# Substitutions in a minibinder against a plant response regulator-like protein

The target is a two-component response regulator-like protein from Magnoliopsida.

Target sequence: MASSSSTSSSSSSSHNEERPHVLAVDDSPVDRMLVERLLTNAGCKALPTGARIVNCDGFAVTTAENGQTALEFLGQHTTTNRDLKVHLIITDYSMPGMTGYELLKRIKESPDLKDIPVVIASSENIPARIEKCLEEGAAEFIPKPLQQSDVNKLKCHMTKFIKPHEWEK

Starting binder: QRDYFDDVDLTDEEIEDILRQYRRRYESMEELFEEFRRDIDDPEERAEAEKIFYGELQKIEERMRELERLKNR

In silico complex, binder last:
């Protein structure tokens, strides 16, 4: 049952407008699970001093299996409905049908979506792909698997949506 | 007939580097599945996890086969 969701998980909690929201696009069920786990726990780290683990809210995460589903979600929830505003999009490069590069182009061509930072995640670090993604306006190109240090990069791209006081809790 | 890398010109050295990256991904995926296998008691859930996991390995293998073809061009 855990693998049956073609529907993105919905974060309909009462605090959505306060929490940064990431849309993660990847055709791999394993990679969608991994990025969701990493980001939902992003603000909750063990303190190095031996104090108890500080529990805090991470990112709200929606996943999509492909670029077309991601565009449909963005069209319904980002431009006309503010309940699930998306603050960052992270997408795999190598997906059937629509690559992450093609998705990036579609987002940046849309007046309603172009300001959302887009990060490309890839299993391959190929310079020609990196260059063309950055030229098309990608905020960053990150090798998979995503690591904890990459979470800080994502936060930097969303700085206008994350207030410094949220870090201190 | 997946031409996954036809948008790039790769040298043999670049192909070898990408192949090493995919071998690490393959090993990481195997390790992750072993973790999940230990935590799943229900046989149907385990079978579903196995199907998903082996599908991911198969995708990795397909990309590696394309790279091997390019190396032997």

All structures here are predictions, and each binding outcome is computed from them rather than measured.

## Helix 1 and the N-terminal loop

I18R, Y22I and L32D are predicted to make the binder bind much worse than the starting design, the first incumbent. In the incumbent, Ile18 rests against target Glu124 and Ile126, Tyr22 lies along target Ser123 and hydrogen-bonds to Glu124, and Leu32 meets target Leu34. The variant cannot be placed reliably. Putting charges at two hydrophobic contacts while removing a hydrogen bond is a plausible cause.

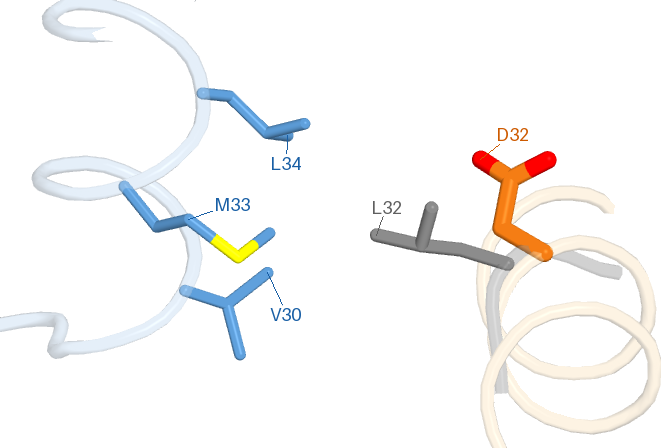
L32D near target Val30, Met33 and Leu34, with the variant overlaid on the earlier pose, the old side chain gray, the new one orange and target residues blue. Here and below, any dashes link polar atoms that lie close in one sampled model; some don't hold up in repeat predictions, and the text doesn't count them.

Relative to the incumbent, F5Y, L10Q and R25I greatly weaken the predicted association. Binder Phe5 and Leu10 normally cover target Ile126, but the pose shifts, Tyr5 has no steady partner and Gln10 only grazes it. Binder Val8 and Ile18 leave it too. Ile25 fits against target Ser123, Lys144 and Pro145, shedding arginine's likely repulsion with Lys144 but also its salt bridge to target Asp31.

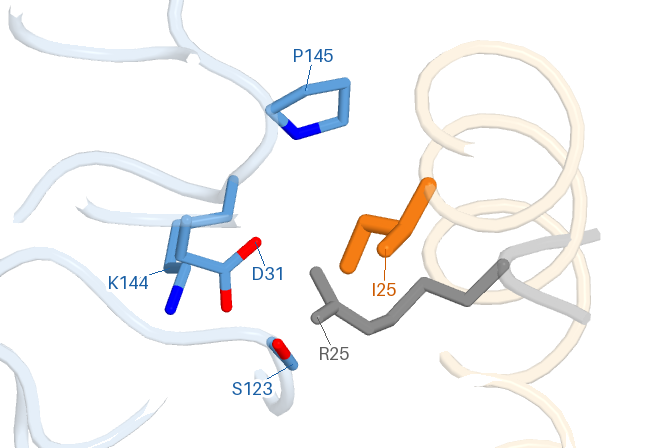
R25I with target Asp31, Ser123, Lys144 and Pro145.

F5I, Y22R and R63E compute as far weaker than the incumbent. All three original side chains meet target Glu124, with binder Arg63 forming a salt bridge to it and a hydrogen bond to the backbone of target Ser94. The new pose is uncertain, but Glu63 would bring a negative charge toward that acid, and both aromatic contacts are gone.

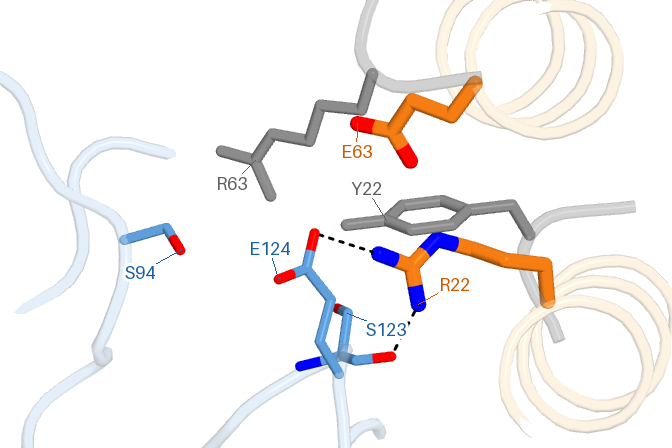
Y22R and R63E with target Ser94, Ser123 and Glu124.

## Helix 2 and neighboring helix 1 positions

E48Q, E56R and K59R are a large predicted loss for binding. In the incumbent, Glu48 has no lasting partner, Glu56 hydrogen-bonds to target Ser28 beside Val30, and Lys59 pairs with target Asp27. No dependable placement emerges. Of the three substitutions, the charge reversal at 56 is the most drastic, so it is the likeliest suspect.

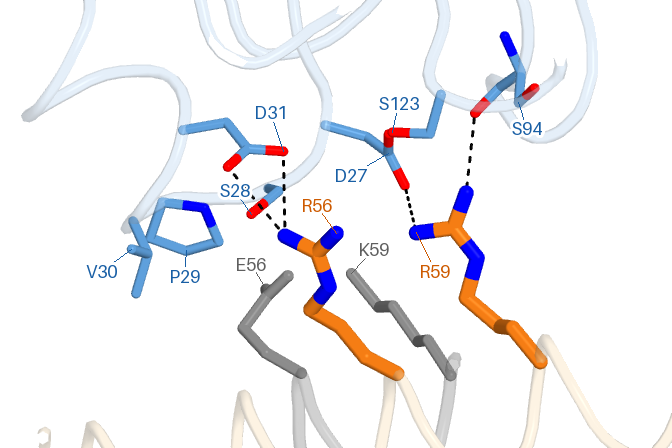
E56R and K59R with target Asp27, Ser28, Pro29, Val30 and Asp31.

F36L and E56Q are expected to make the binder bind much worse. Binder Phe36 normally leans on target Met33, and leucine offers less surface. Glutamine keeps the shape of binder Glu56 but, being neutral, may accept a hydrogen bond from target Ser28 less strongly. With the pose unresolved, neither change can be singled out.

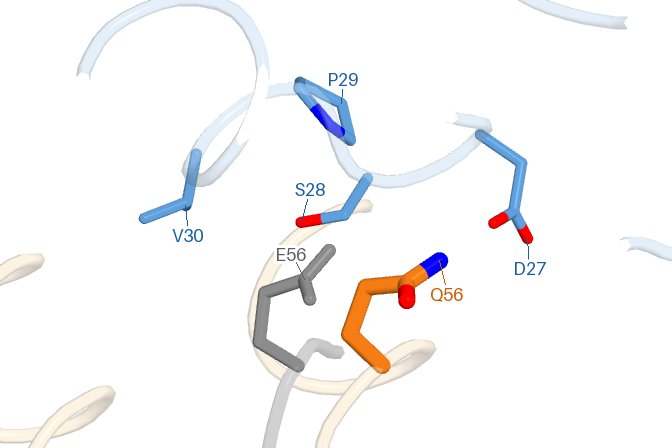
E56Q with target Asp27, Ser28, Pro29 and Val30.

Y22F, I52V and K59R weaken the modelled association. Binder Val52 still meets target Pro29, and Arg59 keeps the bridge to target Asp27. Phe22 stays against target Ser123 and Glu124 but lacks the hydroxyl that bonded to the latter. That missing bond may contribute, as may binder Glu56 now sitting near the like charge of target Asp31.

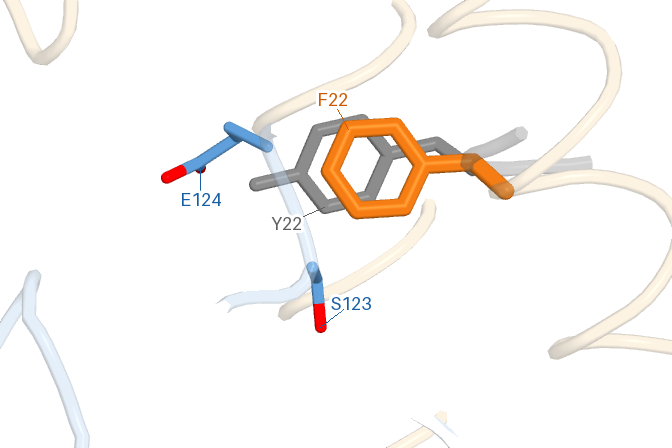
Y22F with target Ser123 and Glu124.

## The loop and both helices

Against the incumbent, L10R and F36Y are predicted to be weaker. Binder position 10 trades its hydrophobic contact with target Ile126 for a salt bridge to Glu124, while Tyr36 stays on target Met33. In the shifted pose, binder Gln21 gains hydrogen bonds to the backbone of target Ser122 and Ser123, but Phe5 and Tyr4 lose their holds. The polar gains apparently do not cover the loop's losses.

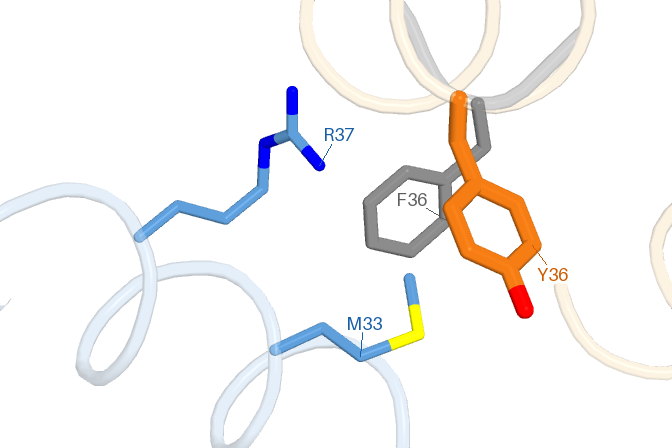
F36Y with target Met33 and Arg37, with the old binder overlaid on the new pose.

F5H, L32W and K59V are a computed loss for binding. Binder His5 disengages from target Glu124 and Ile126, bulky Trp32 only brushes target Leu34, and Val59 cannot pair with target Asp27. Binder Arg2 takes over that pairing as the pose moves, but Asp7 loses its bridge to target Arg129 and approaches the like-charged Glu124.

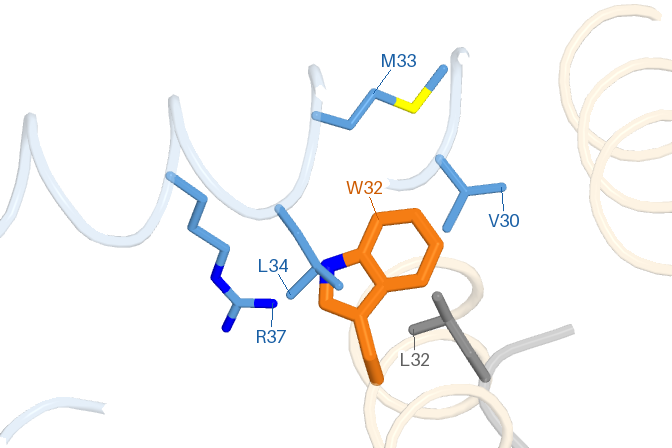
L32W with target Val30, Met33, Leu34 and Arg37.

Y4H, V8L and R63L are predicted to make the binder bind far worse. Binder His4 keeps the backbone hydrogen bond to target Arg129 and adds contact with Ser94. Leu8 reaches target Ile126 and Arg129, though binder Leu10 leaves Ile126. Leu63 loses both of arginine's polar links, to target Ser94 and Glu124, which is probably the heavier cost.

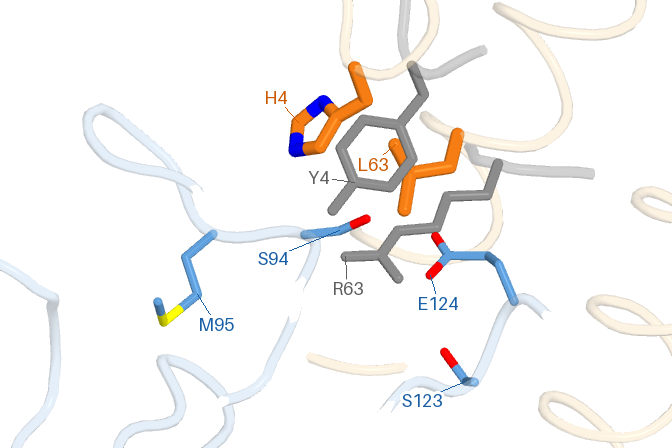
Y4H and R63L with target Ser94, Met95, Ser123 and Glu124.

F5I, K59Y and R63N sharply weaken the predicted association. The binder gives up its ring against target Ile126 and the positive charges facing target Asp27 and Glu124. Its placement is unreliable, but neutral tyrosine and asparagine cannot rebuild either salt bridge.

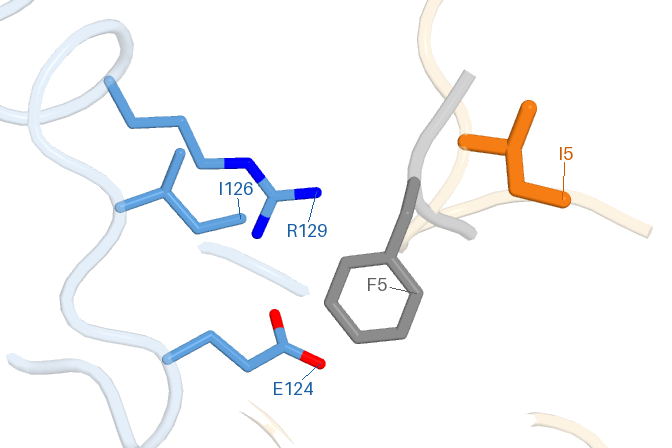
F5I with target Glu124, Ile126 and Arg129.

Y22D, E48P and E56K compute as much weaker than the incumbent, and leave the pose in doubt. Binder Asp22 would set an acid where tyrosine bonded to target Glu124, Pro48 may distort helix 2, and Lys56 cannot accept a hydrogen bond from target Ser28. Any of these could be responsible.

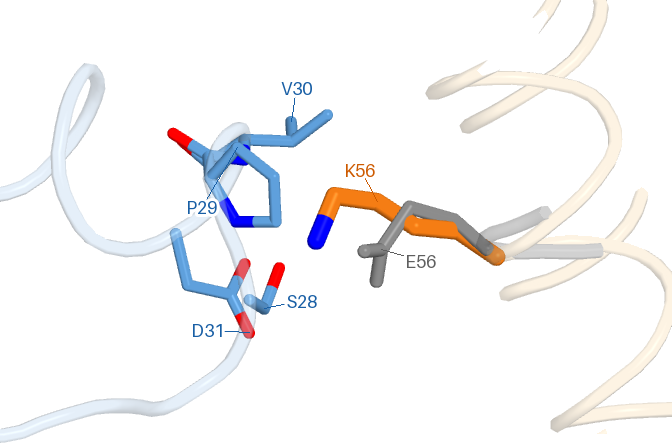
E56K with target Ser28, Pro29, Val30 and Asp31, with the variant overlaid on the earlier pose.

L32M and I52Q are a large expected loss for binding. Binder Met32 keeps target Leu34 and also reaches Pro145. Where Ile52 sat against target Pro29, Gln52 only skims Pro29, Val30 and Met33. A polar amide likely suits this hydrophobic patch poorly, although the pair is not separated.

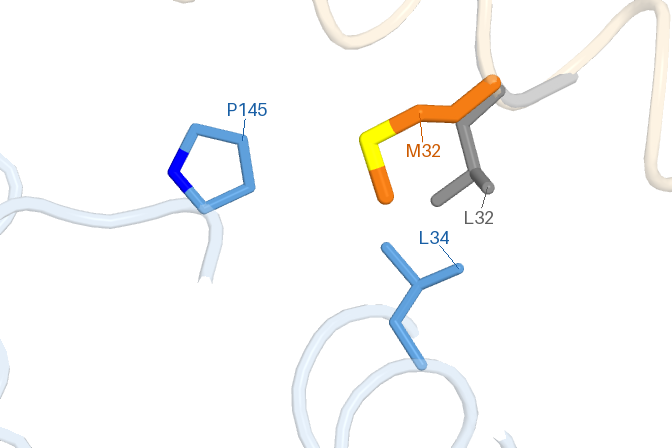
L32M with target Leu34 and Pro145, with the old binder overlaid on the new pose.

## Along helix 1 and its flanking contacts

Q21N, M29A and F36L are predicted to make the binder bind better. Binder Gln21 only skirted target residues 123 to 125, whereas the shorter Asn21 hydrogen-bonds to the Ser123 backbone and to Asn125. Ala29 and Leu36 loosen their contacts with target Val30 and Met33. The pose shifts, bringing binder Glu14, Arg24 and Ser28 against target Pro127, Pro145 and Leu34 respectively, while the bridge from binder Arg63 opens. The new bonds and the reseating may both help. All three substitutions carry forward into the new incumbent.

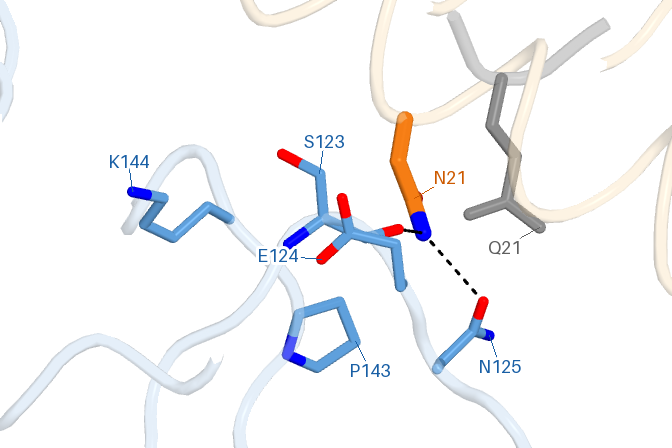
Q21N with target Ser123, Glu124, Asn125, Pro143 and Lys144.

Relative to this incumbent, N21D, S28L and E56D greatly weaken the modelled association. Binder Asp21 loses both hydrogen bonds, plausibly in part because a carboxylate cannot donate one. Binder position 28 moves from target Leu34 to Pro145, and Leu32 leaves target Arg37. Asp56 keeps the bond to target Ser28 and adds one to the Val30 backbone, and binder Arg63 regains its bridge, so the contacts point more toward helix 1.

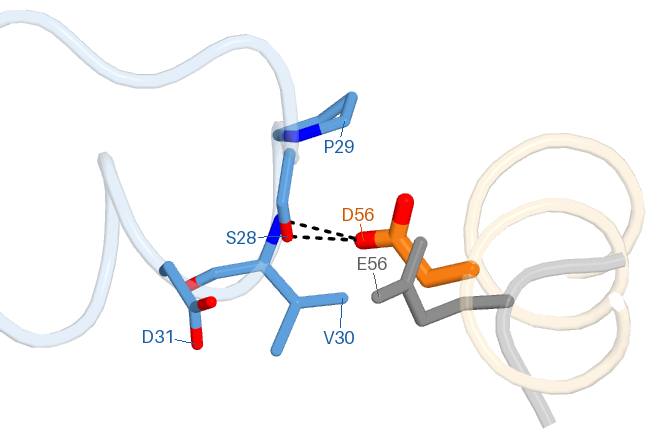
E56D with target Ser28, Pro29, Val30 and Asp31.

R25T and E56R are predicted to be far weaker than the incumbent. Binder Arg25 bridges to target Asp31 and hydrogen-bonds to Ser123, a reach threonine lacks. Arg56 replaces the binder's acidic partner for target Ser28. The substitutions remove like-charge pairings with target Lys144 and Asp31, yet no trustworthy pose results.

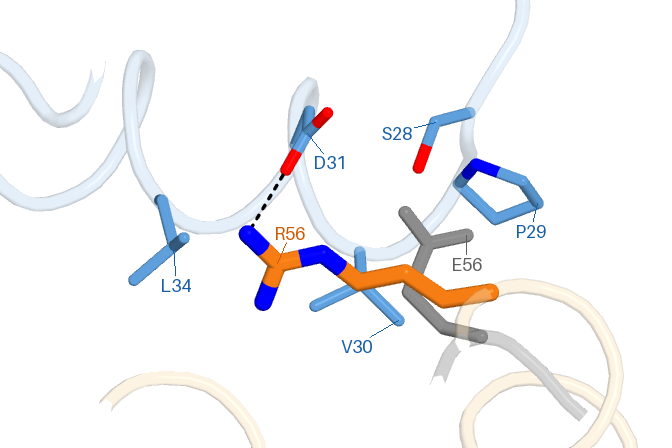
E56R with target Ser28, Pro29, Val30, Asp31 and Leu34.

Y4F and F53L are a predicted loss for binding. Binder Phe4 keeps target Glu124 and gains a backbone hydrogen bond to Arg129, but leaves Ser94. Binder Phe53 covered target Val30 and Met33, while Leu53 hardly reaches Val30. Reduced hydrophobic cover is a reasonable explanation.

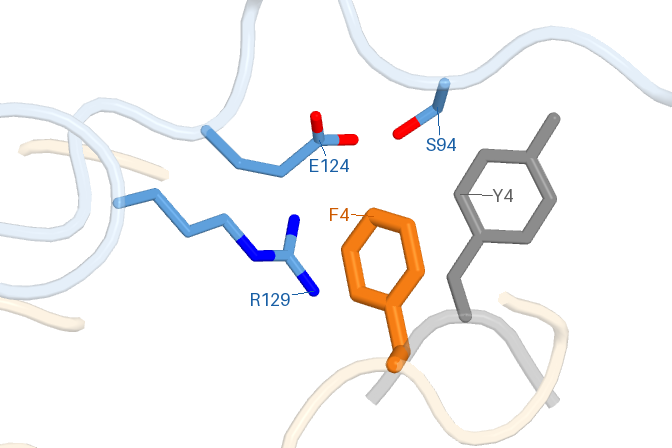
Y4F with target Ser94, Glu124 and Arg129.

D17S and D39E are expected to make the binder bind better. Binder Asp17 made only glancing contact with target Asn125, and Ser17 hydrogen-bonds to it. Binder Asp39 had no steady partner, while Glu39, one methylene longer, forms a salt bridge with target Arg37. Binder Arg63 recovers its bridge to target Glu124, though Tyr4, Phe5 and Val8 each lose a contact. Both substitutions are kept, and either could account for the gain.

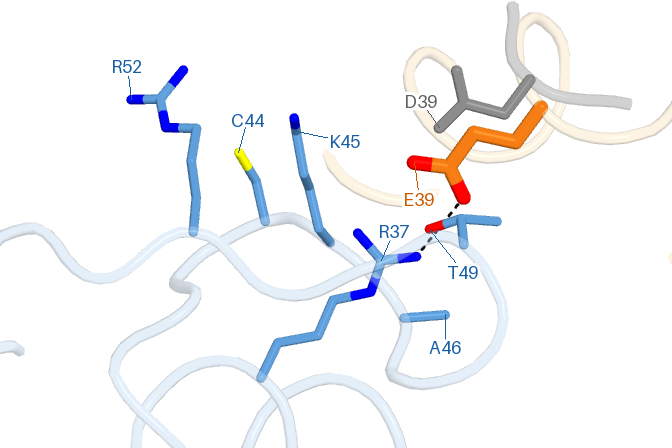
D39E with target Arg37 and nearby Cys44, Lys45, Ala46, Thr49 and Arg52.

## What the target wants

This last variant is the best overall. It carries D17S, Q21N, M29A, F36L and D39E, and has a confidently modelled interface with better predicted binding than the start.

Final binder: QRDYFDDVDLTDEEIESILRNYRRRYESAEELFEELRREIDDPEERAEAEKIFYGELQKIEERMRELERLKNR

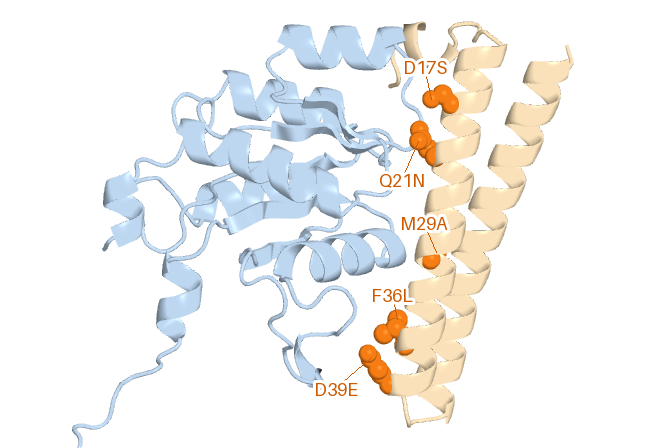
The final complex, with the target pale blue, the binder pale orange and side chains that differ from the start as orange spheres.

Every variant combines substitutions, so preferences at single positions are inferences. Along target Ser123 to Asn125, the predictions favor hydrogen-bonding side chains at binder Ser17, Asn21 and Tyr22. They favor hydrophobic ones at binder Leu10 for target Ile126, Ile18 beside Glu124, Leu32 for Met33 and Leu34, Ile52 for Pro29, and Phe53 for Val30 and Met33. Binder Phe5, now against target Ala128 and Lys132, is never replaced profitably, whereas smaller residues are accommodated at 29 and 36.

The favored charges are binder Arg25 and Arg63 opposite target Asp31 and Glu124, Glu35 and Glu39 opposite target Arg37, and Asp6 opposite target Arg129. Binder Glu56 is best left facing target Ser28, since every variant changing it fares much worse, even one that keeps the hydrogen bond. The predictions discourage polar or charged replacements at the hydrophobic contacts, acids at binder positions 21 and 22, and removing the arginines at 25 and 63.